Designing a minibinder for an Nmd3 N-terminal domain protein

The target is an Nmd3 N-terminal domain-containing protein, possibly just one domain of it. The binding site spans loops, strands and a short helical stretch, mixing exposed aromatic rings with charged and polar side chains.

Target sequence: MKTAIVARRHYDTASSKKSVDTETDSYLAKGAPGKMVCHGCHAISTGKRWYQDEAVYAKLLKAGTVKEIFCPACEKIRDGYPSGQVTLKGPFLAEHQDEILHIITNEEKRARERNPLHRIMGLREENGQLELTTTDEKLAQRIGRELHKACGGTVAYGWSHDNKFLRVQWER

The starting binder has 74 residues, with an N-terminal tail and two helices joined by a loop: QNFFNFSGSGDKDYQRYRVELAFYSIKIKRNQRLLREGFSEFSKEELEKMLKKDRRKYAYYQKKLDEYLKKNGQ

Predicted complex (target, then binder):
Amino acid sequence: MKTAIVARRHYDTASSKKSVDTETDSYLAKGAPGKMVCHGCHAISTGKRWYQDEAVYAKLLKAGTVKEIFCPACEKIRDGYPSGQVTLKGPFLAEHQDEILHIITNEEKRARERNPLHRIMGLREENGQLELTTTDEKLAQRIGRELHKACGGTVAYGWSHDNKFLRVQWER
Amino acid sequence: QNFFNFSGSGDKDYQRYRVELAFYSIKIKRNQRLLREGFSEFSKEELEKMLKKDRRKYAYYQKKLDEYLKKNGQ
């Protein structure tokens, strides 16, 4: 691929590219040094990444050697700050809603096993459409991909220029 | 999450402006909270710089939305 940034070139303002920098967005924080645990979801930070292990969480808490914080995903959920959104619509959705919901929840489960910060924040039905939000844009992308793979239909992707936010629209 | 409601799949410019306004609204609220708490990985100066930028961007997209609505009879 010639440009990794190409996924965002649908947007037309040069000033918006300067605003994506992690130094200017507190949700794209540079990461905390040292060992931390999330008291919301019990994820554990090693400084560069987060992982889930309840036994290790309990041990670290008893030892008193870690800071308790909210991880980035729990903060996004608290603030209503999504990084992804998936909209589902069409007559196939109405006829196969249970199967589609299973695909969605199964993909979140798989994503959380790889990275506990990849979570669905909310899911609602309105006017025969399903809308869900995610804490990470890659989860939204994978949900759209898995829906297309399992159920066909059409998938459209739209990235925000100023913010790390992916919209996915699946229709059948 | 009303400001992220895209059930009306209409005009892309309208949806874009609404989305960006929503994000900058949330960023302003969060950074104001971080300033009040005084306990974050960002300094007061960094948070104030972020707020200044976020408010400028909010105003920009609000202007774009107002212009769009005026042009479309609203």
């Amino acid at each position: 691929m010639k440009t990794a940034i190409v996924a965002r070139r649908h947007y037309d303002t040069a000033s918006s590219k300067k605003s994506v920098d992690t130094e200017t967005d507190s949700y794209l924080a540079k990461g905390a040094p040292g060992k931390m645990v999330c008291h919301g979801c019990h994820a554990i930070s090693t400084g560069k990444r987060w992982y889930q292990d309840e036994a290790v969480y309990a041990k670290l808490l008893k030892a008193g050697t870690v800071k308790e914080i909210f991880c980035p995903a729990c903060e996004k959920i608290r603030d209503g700050y999504p990084s992804g959104q998936v909209t589902l619509k069409g007559p196939f959705l109405a006829e196969h809603q249970d199967e589609i919901l299973h695909i969605i929840t199964n993909e979140e489960k798989r994503a959380r096993e790889r990275n506990p910060l990849h979570r669905i924040m909310g899911l609602r039905e309105e006017n025969g459409q399903l809308e869900l939000t995610t804490t990470d844009e890659k989860l939204a992308q994978r949900i759209g991909r898995e829906l297309h793979k399992a159920c066909g239909g059409t998938v459209a992707y739209g990235w925000s220029h100023d913010n790390k936010f992916l919209r996915v629209q699946w229709e059948r | 999450q009303n400001f992220f409601n895209f059930s009306g799949s209409g005009d892309k410019d309208y949806q874009r402006y609404r989305v960006e306004l929503a994000f900058y609204s949330i960023k302003i609220k969060r950074n104001q909270r971080l300033l009040r708490e005084g306990f974050s990985e960002f300094s007061k100066e960094e948070l104030e710089k972020m707020l200044k930028k976020d408010r400028r961007k909010y105003a920009y997209y609000q202007k774009k939305l107002d212009e769009y609505l005026k042009k479309n009879g609203q």

All structures and binding effects here are computed, and would need experiments to confirm. Each step edits the parent, meaning the best design so far.

Is R16E bad news for binding? The arginine, on the binder's first helix, has no steady target partner. It's good news: predicted binding rises, and this variant becomes the parent. The glutamate rests against target H161 and hydrogen bonds to it, so the gain may come from that contact or from removing the positive charge.

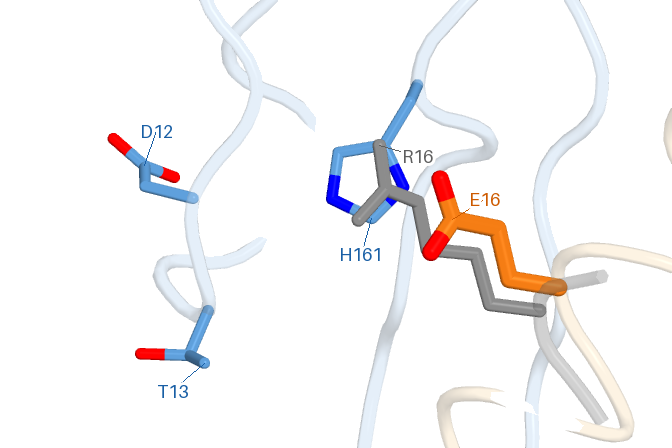
R16E, with the old side chain in gray, the new one in orange and target D12, T13 and H161 in blue. Here and below, any dashes link polar atoms that lie close in one sampled model; a bond that most other predictions lack is treated as absent in the text.

Binder F23, on the same helix, nestles among target Y81, P82, N163 and F165. Does F23Y leave binding unchanged? No, predicted binding goes down. Tyrosine hydrogen bonds to the backbone of target P82 but stops packing against it, probably a poor trade in this largely hydrophobic patch.

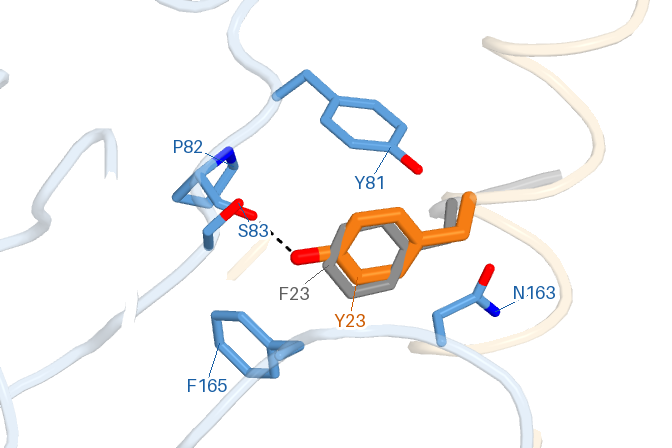
F23Y with target Y81, P82, N163 and F165.

Binder V19, a turn away, touches target F165. Which binds more strongly, V19F or the parent? Neither: the predictions look equivalent, so the parent stays. The ring reaches both target F165 and R167, but binder E20 loses a hydrogen bond to the target backbone, perhaps cancelling the benefit.

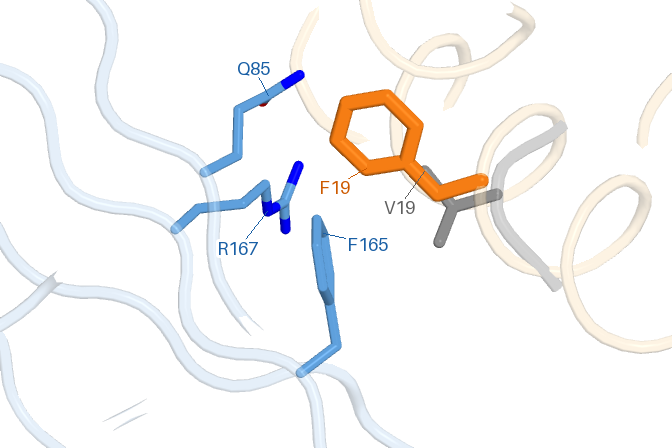
V19F beside target Q85, F165 and R167.

Is F23W+R30N bad news? Besides the binder's F23, this replaces its first-helix R30, which contacts target S26 and Y27 and forms a salt bridge with E75. Yes, predicted binding suffers badly. No reliable bound arrangement emerges, so extra bulk and a lost salt bridge are both only suspects.

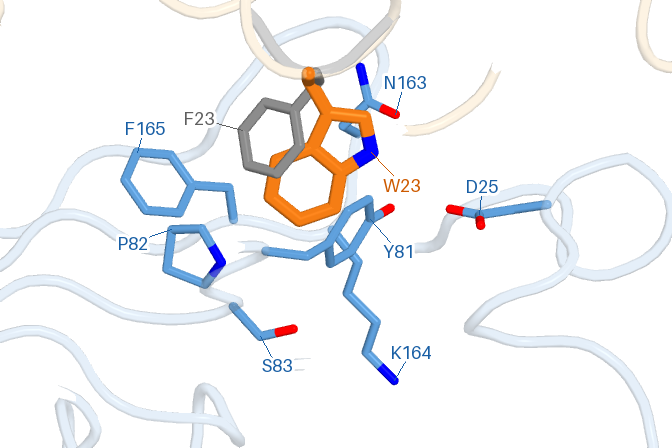
F23W laid onto the parent's pose, near target Y81, P82 and F165.

On the binder's second helix, K53 touches and hydrogen bonds to target T24. Does K53E leave binding as it was? No, computed binding falls. Glutamate finds no lasting partner, perhaps because it is shorter and cannot donate a hydrogen bond as lysine does.

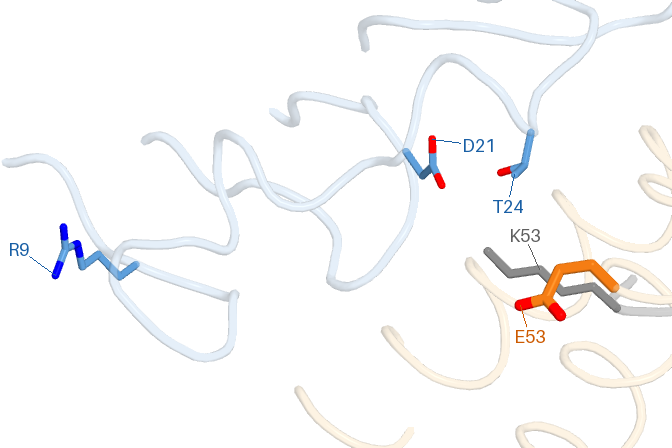
K53E with target R9, D21 and T24.

How does E20H+K53A rank against the parent? Binder E20 hydrogen bonds along the target loop from S160 to N163, while binder K53 holds target T24. The parent is predicted to bind more strongly. Histidine still touches target D162 but hydrogen bonds only to N163, and alanine lets go of T24. Either loss could matter.

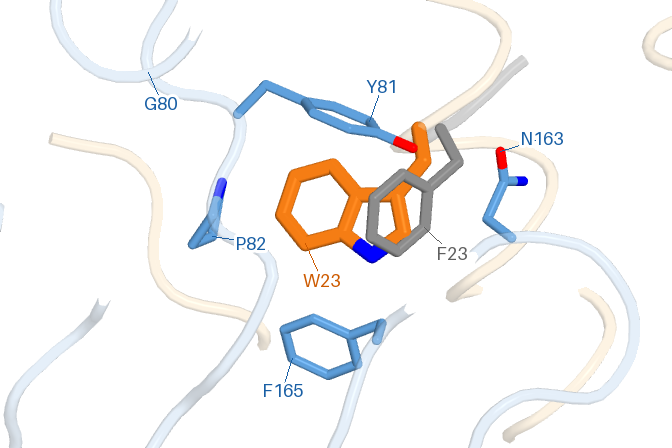
F23W with target G80, Y81, P82, N163 and F165.

The figure order above belongs with a step that comes just before E20H+K53A, made from the same parent: is F4I+F23W a setback? In the binder's tail, F4 lies against target P82 and F165, both also touched by binder F23. Yes, the predicted setback is large. Isoleucine keeps F165 and a backbone hydrogen bond to target Q85 but loses P82, tryptophan keeps its neighbors, and the binder shifts. Crowding is plausible, though neither edit is tested alone.

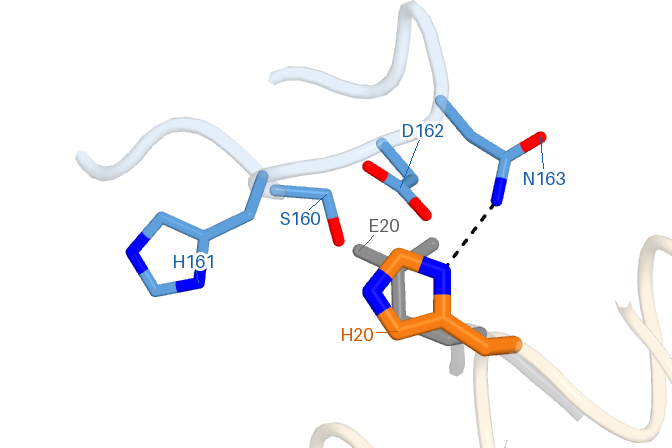
E20H beside target S160, H161, D162 and N163.

Does E20V, replacing only that loop-binding glutamate on the first helix, leave binding unchanged? No, modelled binding drops. Valine merely grazes target S160 and N163. The glutamate's hydrogen bonds seem worth the cost of sitting near the negative charge of target D162.

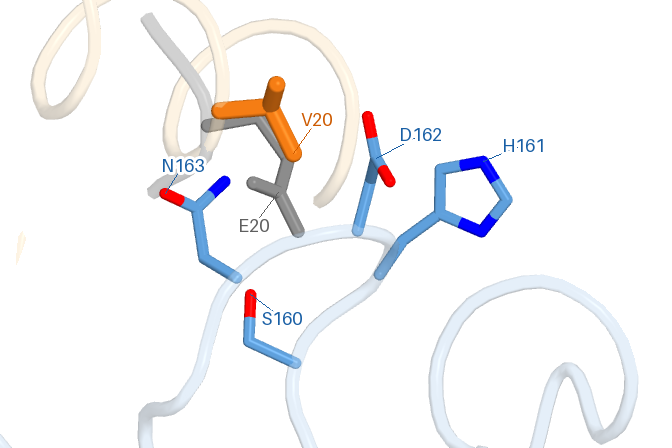
E20V beside the target loop from S160 to N163.

Binder F23 occupies the target's aromatic patch, while E41, in the binder's connecting loop, only skims target A29 through A32. Which binds more strongly, F23M+E41Q or the parent? The variant is predicted to, and both edits carry forward. Methionine retains the ring's partners, glutamine settles against target I69, and the binder's tail gains contacts. A flexible fit at 23 or a neutral side chain at 41 could be responsible.

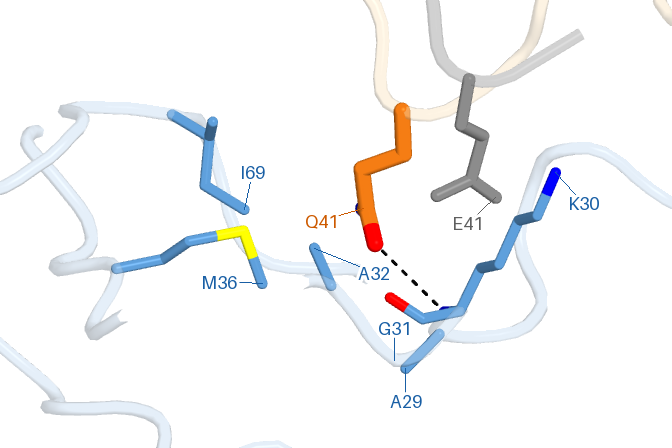
E41Q with target A29, A32, M36 and I69.

In this parent, binder V19 only brushes target S160 and F165. Is V19F bad news here? No, predicted binding rises, and the edit is kept. The ring presses against both residues, while binder M23 gives up F165. Since the same edit was neutral earlier, the slimmer methionine may be leaving it room.

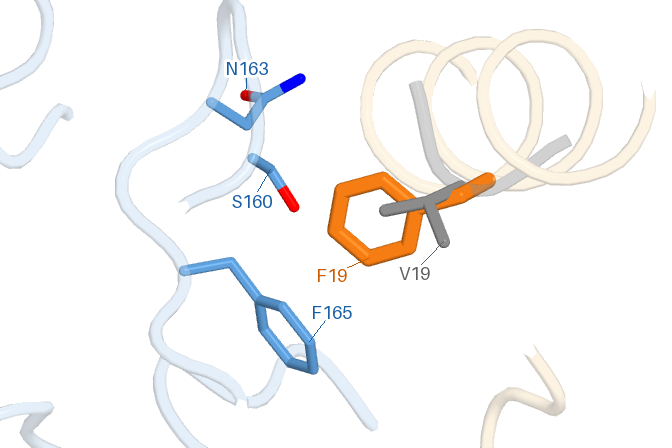
V19F with target S160, N163 and F165.

Binder F39, in the connecting loop, leans on target K67 and I69. Does F39L leave binding unchanged? Yes, the prediction is about the same, and the parent stays. Leucine hardly reaches either residue, but a new salt bridge from binder E37 to target R78 may compensate.

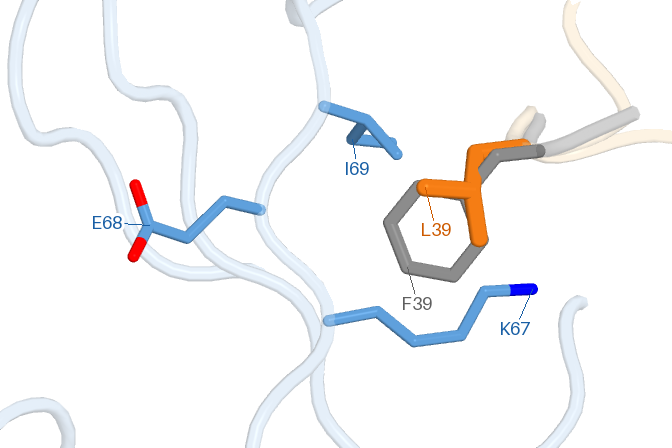
F39L beside target K67, E68 and I69.

Nearby, binder Q41 now rests on target A29 and I69. Which comes out ahead, Q41G or the parent? The parent has the stronger predicted binding. Glycine only grazes target A32, and binder F42 loses its hold on target Y27 and L28, suggesting that the loop loosens.

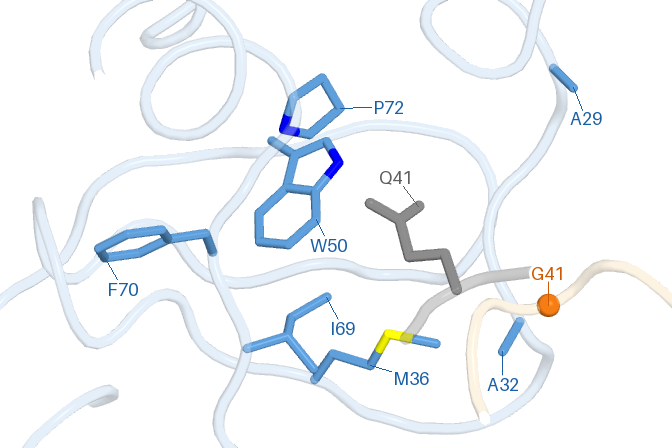
Q41G with target A29, A32 and I69.

Does F6V+Y61Q hurt? The binder's tail residue F6 covers target F165 and R167, and its second-helix Y61 touches and hydrogen bonds to target D162. Yes, binding is expected to suffer. Valine keeps only R167, glutamine scarcely reaches D162, and the tail's tip loses contacts. Either smaller side chain could be falling short.

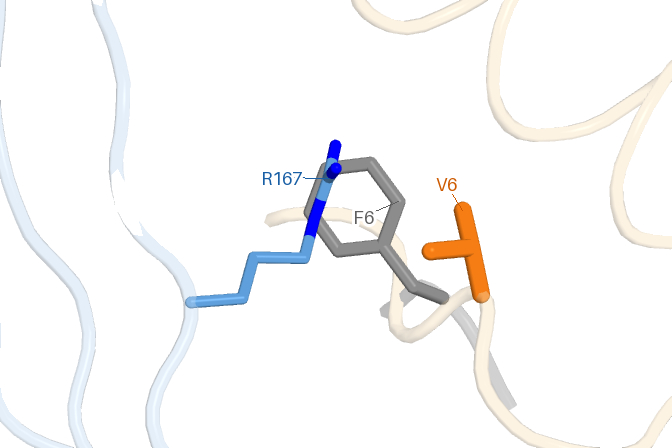
F6V near target R167, with the old binder laid onto the new pose.

Binder F42 lies along target Y27, L28 and A29. Is binding the same after F42Y? No, it goes down in the prediction. Tyrosine moves to target S26 and K30 and hydrogen bonds to the L28 backbone. Accommodating the hydroxyl may displace the binder's loop, where F39 and Q41 also lose packing.

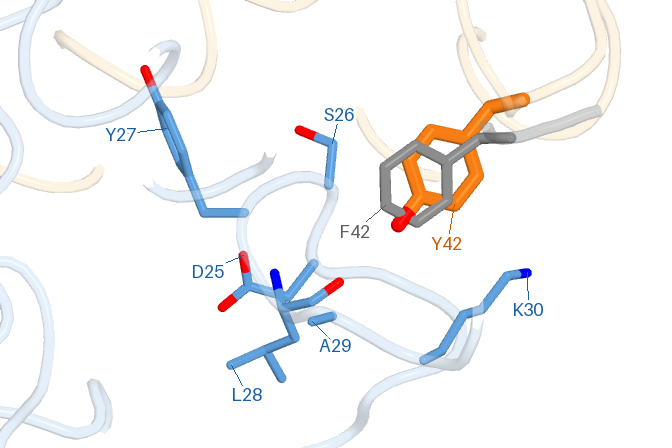
F42Y beside target D25 through K30.

Binder E16 by now makes only glancing contact with target S160, H161 and R167. Which binds better, E16H or the parent? They look equivalent in the model, so glutamate stays. Histidine has no steady partner, hinting that a specific contact here matters little in this parent.

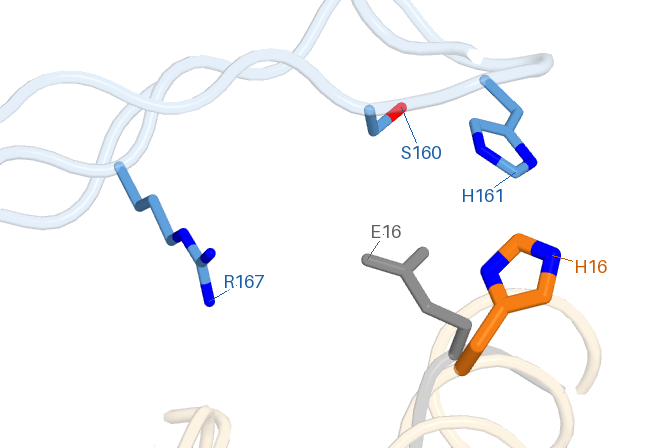
E16H with target S160, H161 and R167.

On the binder's first helix, I26 sits against target D79 and Y81. Is I26Y bad news? Yes, predicted binding falls sharply. The large ring may not fit, but without a dependable pose there are no contacts to confirm that.

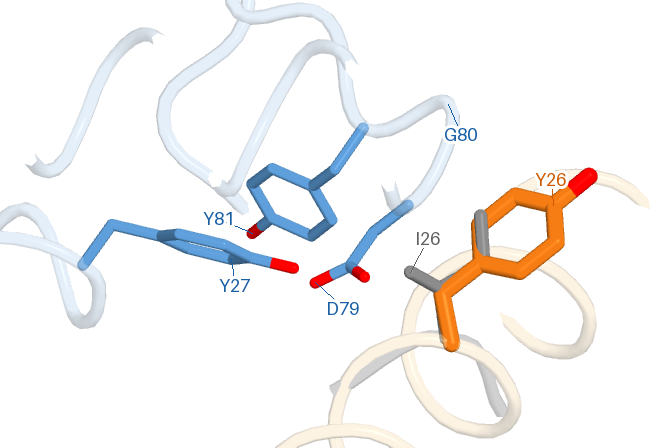
I26Y laid onto the parent's pose, near target Y27, D79 and Y81.

Binder F4 rests on target P82 and makes a backbone hydrogen bond to target Q85. Does F4H leave binding intact? No, computed binding drops steeply. Histidine only brushes target G80 and Q85, and binder Q1 loses its contacts too. The hydrophobic phenylalanine probably anchors the tail.

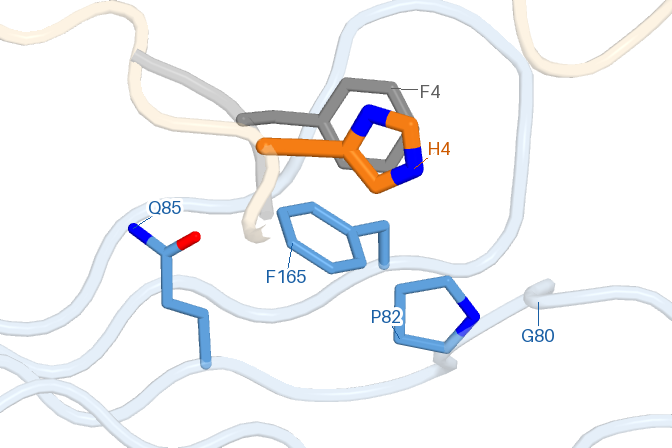
F4H with target G80, P82, Q85 and F165.

The best design overall is R16E+V19F+F23M+E41Q, predicted to bind far better than the start and with a confidently modelled interface: QNFFNFSGSGDKDYQEYRFELAMYSIKIKRNQRLLREGFSQFSKEELEKMLKKDRRKYAYYQKKLDEYLKKNGQ

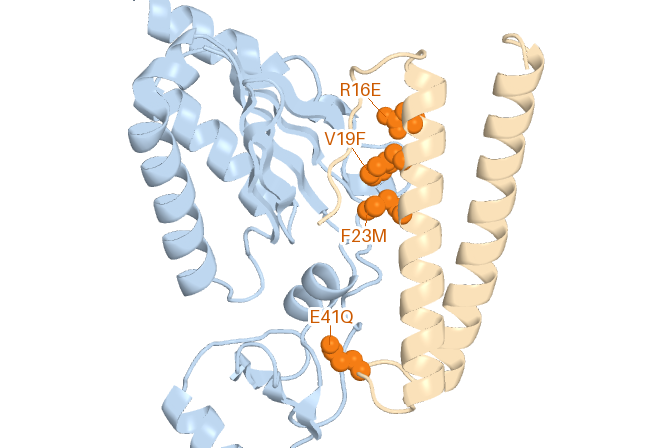
The final complex, with the target pale blue, the binder pale orange and side chains that differ from the start as orange spheres.

So what does this target want? The predictions favor a closely fitted hydrophobic face over target Y81, P82 and F165, with binder F19, M23 and I26 on the first helix and F4 in the tail. Tyrosine at binder position 23 or 26 and histidine at 4 are disfavored, as are both variants containing tryptophan at 23.

Around that core, they favor binder E20 for its hydrogen bonds to the target loop around N163, and lysine over glutamate at 53. The binder's connecting loop does better with glutamine than glycine at 41, and with phenylalanine than tyrosine at 42. Binder F6, R30 and Y61 look worth keeping, though each is changed only alongside another edit, while positions 16 and 39 allow some latitude. Above all, the predictions warn against buying a new hydrogen bond at the price of good packing.